Client: The target is a type II toxin-antitoxin system HicA family toxin from Akkermansia: MRIRNLIAQLEDAGFVLVRTRGDHRIYEYRDATDHHLIAGVTIAGHDPDNAPPYLIREVRDAIEAAGGTWED

The starting antibody Fv, numbered sequentially along each chain, is: VH: EVQLVQSGAEVKKPGESLRISCKGSGYTFTDYDIEWVRQMPGKGLEWMGDILIQNSYTNYSPSFQGHVTISADKSISTAYLQWSSLKASDTAMYYCARFGEDGPTGFEYWGQGTLVTVSS VL: DIVMTQTPLSLPVTPGEPASISCKSSQSLYSSSYGKNWLTWYLQKPGQSPQLLIYWASNRASGVPDRFSGSGSGTDFTLKISRVEAEDVGVYYCQNVDLYTVTFGQGTKLEIK

Predicted starting complex, target first:
Amino acid sequence: MRIRNLIAQLEDAGFVLVRTRGDHRIYEYRDATDHHLIAGVTIAGHDPDNAPPYLIREVRDAIEAAGGTWED
Amino acid sequence: EVQLVQSGAEVKKPGESLRISCKGSGYTFTDYDIEWVRQMPGKGLEWMGDILIQNSYTNYSPSFQGHVTISADKSISTAYLQWSSLKASDTAMYYCARFGEDGPTGFEYWGQGTLVTVSS
Amino acid sequence: DIVMTQTPLSLPVTPGEPASISCKSSQSLYSSSYGKNWLTWYLQKPGQSPQLLIYWASNRASGVPDRFSGSGSGTDFTLKISRVEAEDVGVYYCQNVDLYTVTFGQGTKLEIK
Repeated sequence: MRIRNLIAQLEDAGFVLVRTRGDHRIYEYRDATDHHLIAGVTIAGHDPDNAPPYLIREVRDAIEAAGGTWED
Repeated sequence: EVQLVQSGAEVKKPGESLRISCKGSGYTFTDYDIEWVRQMPGKGLEWMGDILIQNSYTNYSPSFQGHVTISADKSISTAYLQWSSLKASDTAMYYCARFGEDGPTGFEYWGQGTLVTVSS
Repeated sequence: DIVMTQTPLSLPVTPGEPASISCKSSQSLYSSSYGKNWLTWYLQKPGQSPQLLIYWASNRASGVPDRFSGSGSGTDFTLKISRVEAEDVGVYYCQNVDLYTVTFGQGTKLEIK
């Protein structure tokens, strides 16, 4: 699974890119009403790279914490 | 080759508005956040906030939330820091900065600073 | 918020002698996921913009002389200059560069006496 596919799933689940730290992208999912943070995940690496297993797990956990649906 | 070039020094009176600028060159401007840092005379560095250029998402330090506005115009590779009503306590040096390329290393690139003087 | 506390605030040094600056954070800066400490050191020379010296607690930035070294982990960090030179005068800042927060220490002014 490539980094771009993880980002597509994050965006489909309603996560927003809120800051970068070099090649690190920080995505957050916030409550629509009061904007408190519900889930966050950091994507290290570039869109064409293969995602390491730990990052796939973190993205899946973040999407599920936001109430979204993860697809393999 | 990465450069951040800031607008020139400003001398203002309390109650006036001001917008200062930071122009990035030598890199893809939309790929990096722009950070703003205040340094009051004889004092240390204070992070004010930043802007994600791609979508204009802003993050503010709690000390600066509601006191300044951070914005950008990506068509001209420029970020802005703005006051609607300046106070004498806004007298400071203001820097823009950018993270290095290799993750969260720190602010590798700094503008030259913009001195803002607010006095009656 | 993470508080960054530097000691000393003023550091007079004789040229050629070592210098040491402490930075303590109110929370651990160690990331087990990345194996890194999110601590950065800067030098601001008189009349200049700050310059990055050390990142991830111990990595020297490009062009930084090897007389500068950083160490520490978790909450306690140290910047050392093995032999102070006249060009090293200025204010040294530590910084938390967490993925979510950015906080500076209050600074340590290094002076030649």

Consultant: All structures and binding changes discussed here are computed predictions, not laboratory measurements.

Client: Heavy-chain Leu52 rests on target Leu17 and Val18, Asn55 hydrogen-bonds to the target's Leu17 backbone, and Pro104 lies against target Arg21 and His24. Is Leu52Ile/Asn55Phe/Pro104Glu likely to make the binder stickier?

Consultant: No, likely far less sticky. No reliable binding arrangement emerges. Phenylalanine cannot make asparagine's side-chain hydrogen bonds, but any of the three mutations could be responsible.

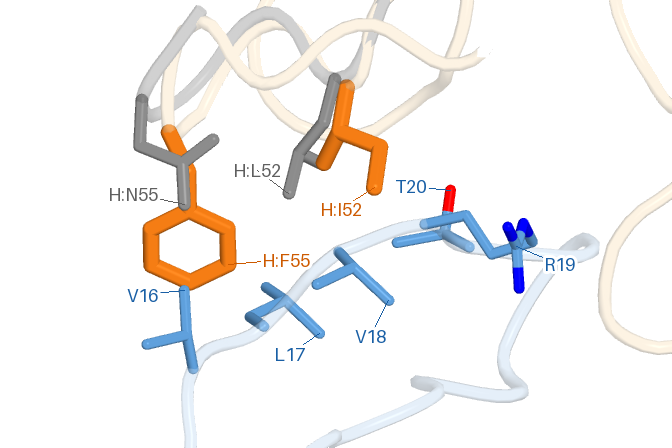
Heavy-chain Leu52Ile/Asn55Phe overlaid on the parent's pose, with old side chains gray, new ones orange and target Val16 to Thr20 blue. These views use one predicted model apiece and draw its polar contacts as dashes; only those that persist from model to model count as bonds in the text.

Client: Light-chain Tyr100 leans on target Ile26. Would Tyr100Asp be an upgrade?

Consultant: No, more of a wash in the prediction. Aspartate forms a salt bridge with target Arg19 but leaves Ile26 and approaches the similarly charged target Glu28, so the effects may cancel.

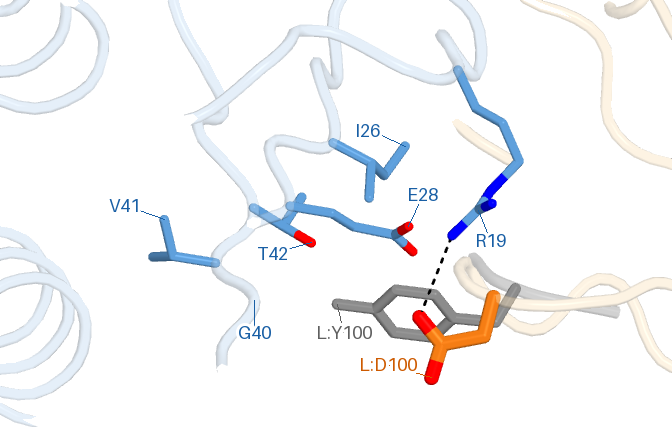
Light-chain Tyr100Asp near target Arg19, Ile26 and Glu28.

Client: Light-chain Asp98 only grazes target Arg21. Does Asp98Glu improve binding, or is it a liability?

Consultant: Neither; it's predicted to be neutral. Glutamate finds no lasting partner, so the extra reach apparently adds little.

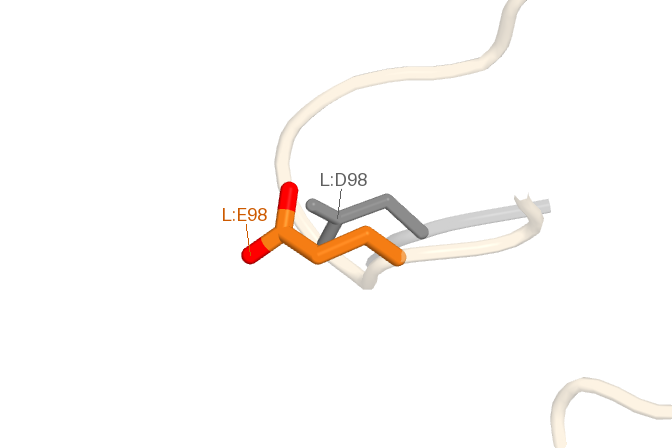
Light-chain Asp98Glu, with no target residue near enough to draw.

Client: Light-chain Val102 also just brushes target Arg21. Is Val102Glu likely to make the binder stickier?

Consultant: Yes, likely stickier, and this candidate becomes the parent sequence. Glutamate forms salt bridges with both target Arg19 and Arg21, while heavy-chain Asp50 gains one with Arg19. Balancing two neighboring positive charges plausibly explains the gain.

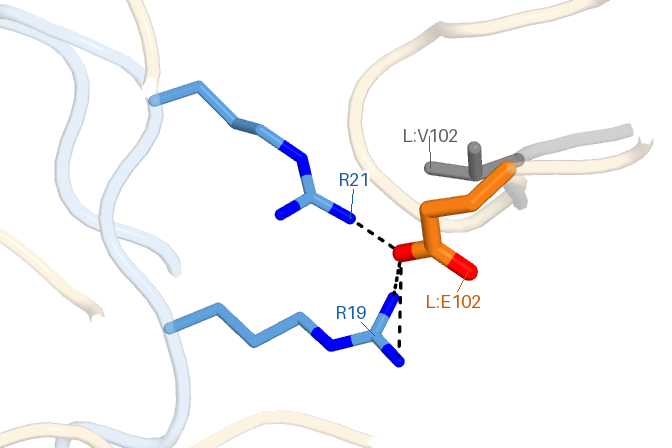
Light-chain Val102Glu beside target Arg19 and Arg21.

Client: Suppose we swap in heavy-chain Tyr32Leu, where tyrosine covers target Gly22. Is that an upgrade?

Consultant: No, the predictions make it a wash. Leucine covers the same glycine, suggesting that the aromatic ring and hydroxyl are dispensable.

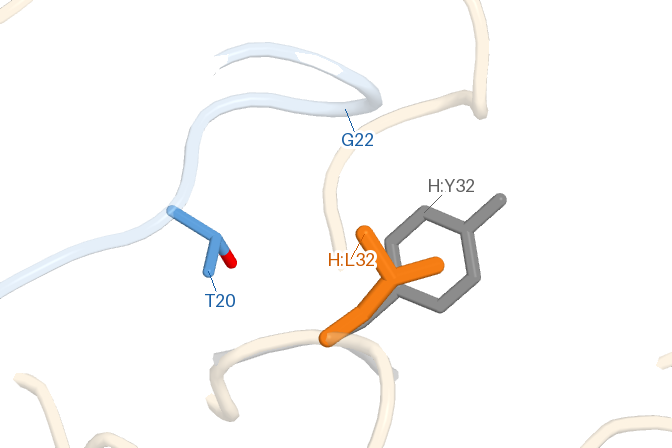
Heavy-chain Tyr32Leu near target Thr20 and Gly22.

Client: In light-chain CDR3, the backbones of Asp98 and Tyr100 now hydrogen-bond to target Arg21 and Arg19, respectively. Tyr100 also touches target Ile26, and Leu99 sits against target His24, Ile26 and Thr42. Does Asp98Trp/Leu99Ser/Tyr100Asp help, or is it a liability?

Consultant: It's a predicted liability. Tryptophan meets target Thr42, and Ser99 and Asp100 bond to Arg19 through their backbones. Losing both contacts with Ile26 and the bond to Arg21 may be costly, though the mutations' effects cannot be separated.

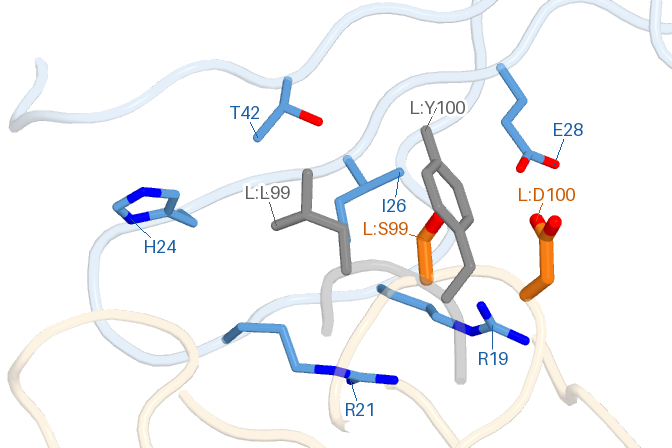
Light-chain Leu99Ser/Tyr100Asp near target Arg19, His24, Ile26 and Thr42.

Client: Is light-chain Tyr100Trp, at that same contact with target Arg19 and Ile26, likely to be stickier?

Consultant: No, likely unchanged. Tryptophan keeps both contacts and extends over target Glu28 and Gly40, but two backbone hydrogen bonds disappear elsewhere while one forms. More contact surface here seems to bring no net benefit.

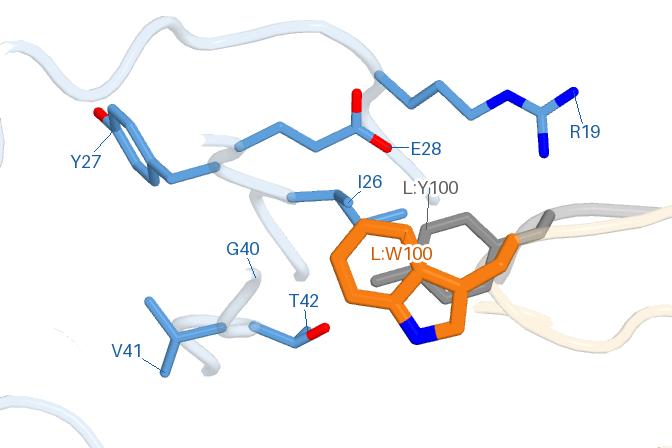
Light-chain Tyr100Trp near target Ile26, Glu28 and Gly40.

Client: With light-chain Asp98 now bonding through its backbone to target Arg21, would Asp98Glu be an upgrade on this parent sequence?

Consultant: No, another predicted wash. That bond goes, while light-chain Leu99 gains a backbone bond to target Arg19, possibly compensating.

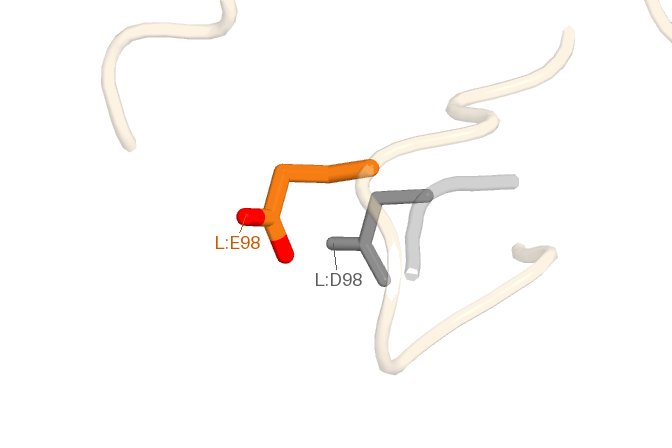
Light-chain Asp98Glu, with no target residue within drawing range.

Client: Light-chain Glu102 pairs with target Arg19 and Arg21. Does Glu102Arg improve binding, or is it a liability?

Consultant: It's predicted to be a severe liability, leaving no trustworthy pose. A positive charge facing two arginines probably turns attraction into repulsion. That fits the order here: glutamate above valine, and arginine far below glutamate.

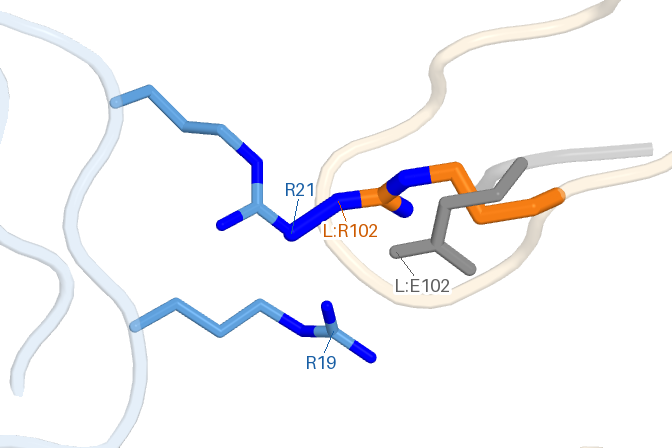
Light-chain Glu102Arg with target Arg19 and Arg21.

Client: Is heavy-chain Pro104Ile, replacing the ring against target Arg21 and His24, likely to make the binder stickier?

Consultant: No, likely much less sticky, with no dependable placement on the target. Isoleucine is also nonpolar, so the important feature may be proline's compact shape or its restraint of the heavy-chain CDR3 backbone.

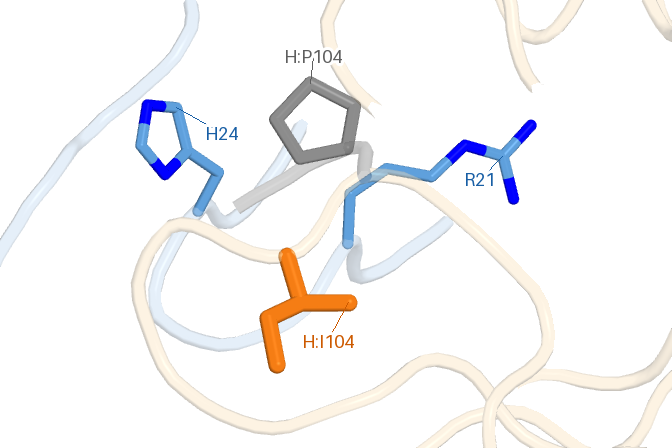
Heavy-chain Pro104Ile overlaid on the parent's pose, near target Arg21 and His24.

Client: Suppose we combine heavy-chain Phe99Leu/Pro104Gly with light-chain Glu102Ile. All three current residues touch target Arg21, with Pro104 also meeting His24 and Glu102 meeting Arg19. An upgrade?

Consultant: No, a steep predicted downgrade, without a credible pose. Target Arg21 loses an aromatic neighbor, a rigid ring and a countercharge together. Each loss could matter, but their shares are unknown.

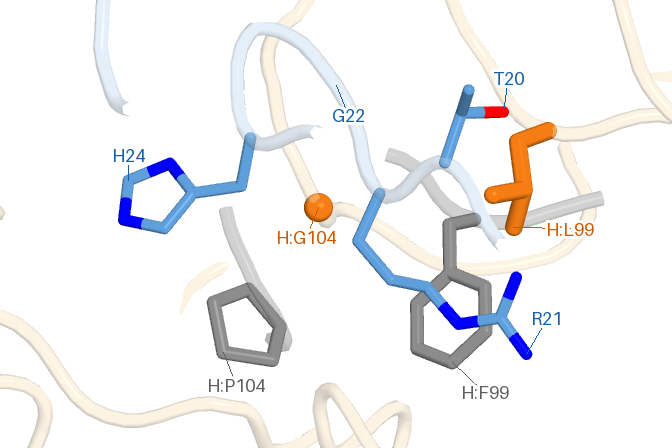
Heavy-chain Phe99Leu/Pro104Gly near target Arg21, Gly22 and His24.

Client: Heavy-chain Phe29 has no consistent target contact, while Asp33 touches target Arg19 and Thr20 and hydrogen-bonds with the latter. Light-chain Leu99 still meets target His24, Ile26 and Thr42. Does heavy-chain Phe29Ser/Asp33Thr with light-chain Leu99Ser help, or is it a liability?

Consultant: It greatly improves predicted binding and becomes the parent sequence. Thr33 keeps the Arg19 contact and the backbone-involving bonds with Thr20, Ser99 bonds through its backbone to Arg19, and Ser29 makes no lasting contact. Heavy-chain Asp31 also gains a backbone bond to target Thr20.

Small polar residues may let the loops settle better against this strand. Yet Leu99Ser also appears in an earlier unfavorable combination, and no mutation here can be credited individually.

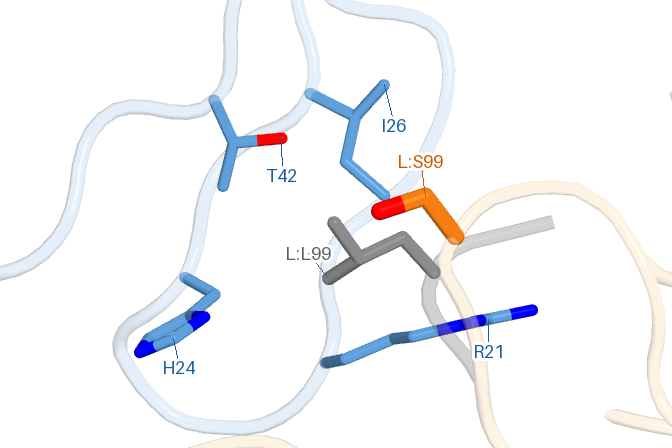
Light-chain Leu99Ser near target Arg21, His24, Ile26 and Thr42.

Client: Heavy-chain Tyr57 lies on target Val16 and Val18. Is Tyr57Trp likely to be stickier?

Consultant: No, likely far less sticky. Tryptophan touches both valines too, while heavy-chain Leu52 loses contact with target Arg19. The larger ring may disturb the fit, but the contacts don't explain so large a drop.

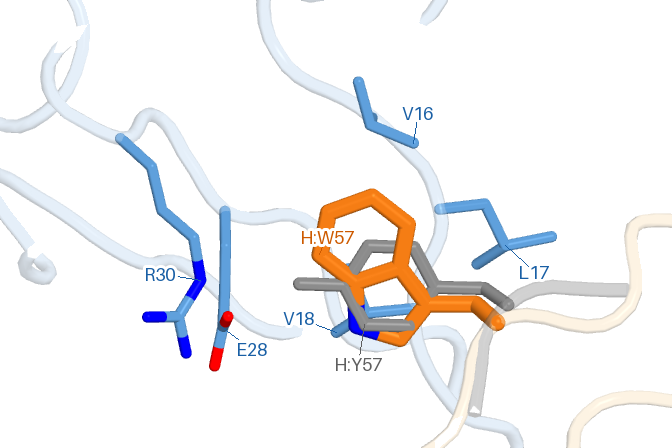
Heavy-chain Tyr57Trp near target Val16, Val18 and Arg30.

Client: Light-chain Ser33 skims target Glu58, and the light-chain Val97 backbone bonds to target Arg21. Would light-chain Ser33Tyr/Val97Ile be an upgrade alongside heavy-chain Pro104Ile, at the contact with target Arg21 and His24?

Consultant: No, a large predicted downgrade. Tyr33 touches and hydrogen-bonds to target Tyr54, and Ile97 keeps the backbone bond. However, Ile104 scarcely reaches His24, and heavy-chain Gly103 loses its bond to target Asp23. Pro104Ile is the likeliest cause, given its effect alone on an earlier parent sequence.

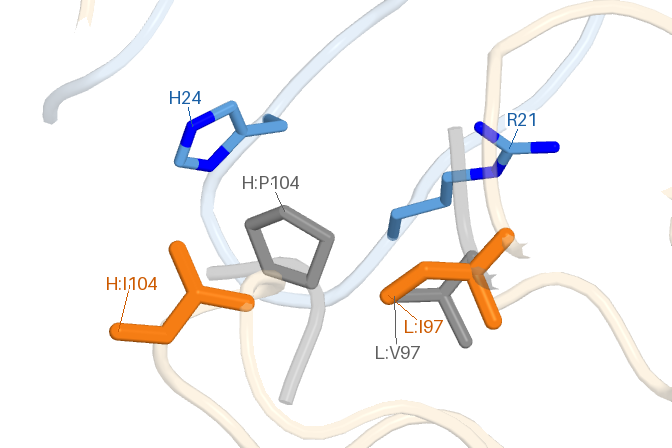
Heavy-chain Pro104Ile and light-chain Val97Ile near target Arg21 and His24.

Client: Heavy-chain Leu52 covers target Leu17, Val18 and Arg19. Heavy-chain Asp102 hardly reaches target Gly22 and Asp23, and light-chain Ser33 hardly reaches target Glu58. Does heavy-chain Leu52Met/Asp102Glu with light-chain Ser33Arg improve binding, or is it a liability?

Consultant: It improves predicted binding and is carried forward. Flexible Met52 trades Val18 for target Thr20, and heavy-chain Glu102 bonds backbone to backbone with Asp23. Arg33 lies against target Tyr54 and forms a salt bridge with Glu58. Its length and charge plausibly suit that helical patch, though the gain belongs to the trio.

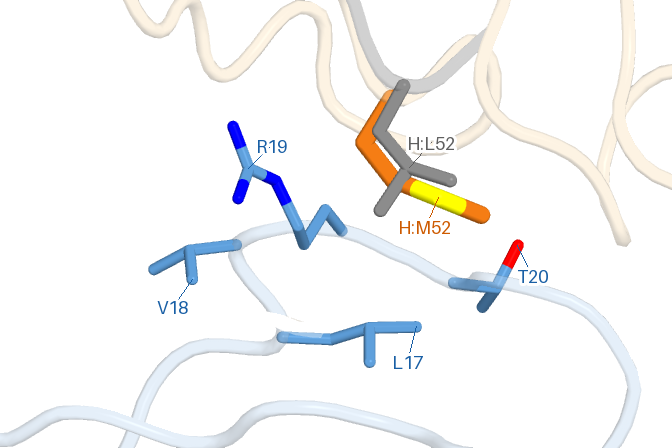
Heavy-chain Leu52Met beside target Leu17, Val18, Arg19 and Thr20.

Client: Which sequence is best overall?

Consultant: That last candidate, which has a confidently modelled interface and far better predicted binding than the start. It carries heavy-chain Phe29Ser/Asp33Thr/Leu52Met/Asp102Glu and light-chain Ser33Arg/Leu99Ser/Val102Glu: VH: EVQLVQSGAEVKKPGESLRISCKGSGYTSTDYTIEWVRQMPGKGLEWMGDIMIQNSYTNYSPSFQGHVTISADKSISTAYLQWSSLKASDTAMYYCARFGEEGPTGFEYWGQGTLVTVSS VL: DIVMTQTPLSLPVTPGEPASISCKSSQSLYSSRYGKNWLTWYLQKPGQSPQLLIYWASNRASGVPDRFSGSGSGTDFTLKISRVEAEDVGVYYCQNVDSYTETFGQGTKLEIK

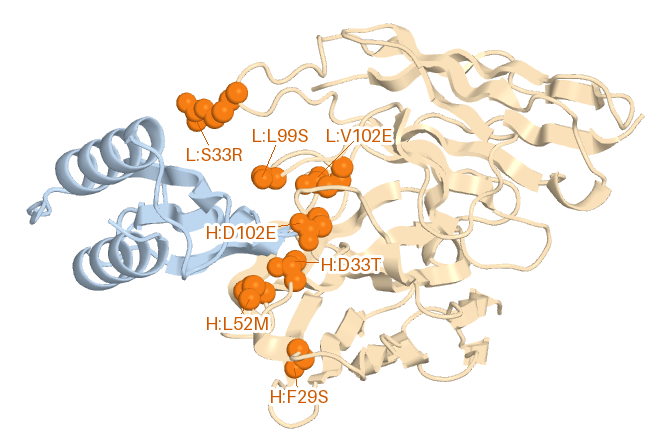
The final complex, with the target pale blue, the binder pale orange and the mutated side chains as orange spheres.

Client: What does this target want from a binder?

Consultant: The predictions favor acidic partners for target Arg19 and Arg21: light-chain Glu102, the clearest single gain, together with heavy-chain Glu35 and Asp50. They also favor keeping heavy-chain Phe99 against Arg21, Pro104 against target His24, and Tyr57 over target Val16 and Val18.

Hydrogen bonds, many involving backbone atoms, run along the target from Leu17 to His24. Small polar residues at heavy-chain 33 and light-chain 99, methionine at heavy-chain 52, and arginine at light-chain 33 facing target Glu58 are favored, though only as parts of combinations.

Heavy-chain 32 and light-chain 98 and 100 tolerate the single substitutions tried. The predictions argue against positive charge at light-chain 102, tryptophan at heavy-chain 57, and replacing heavy-chain Pro104.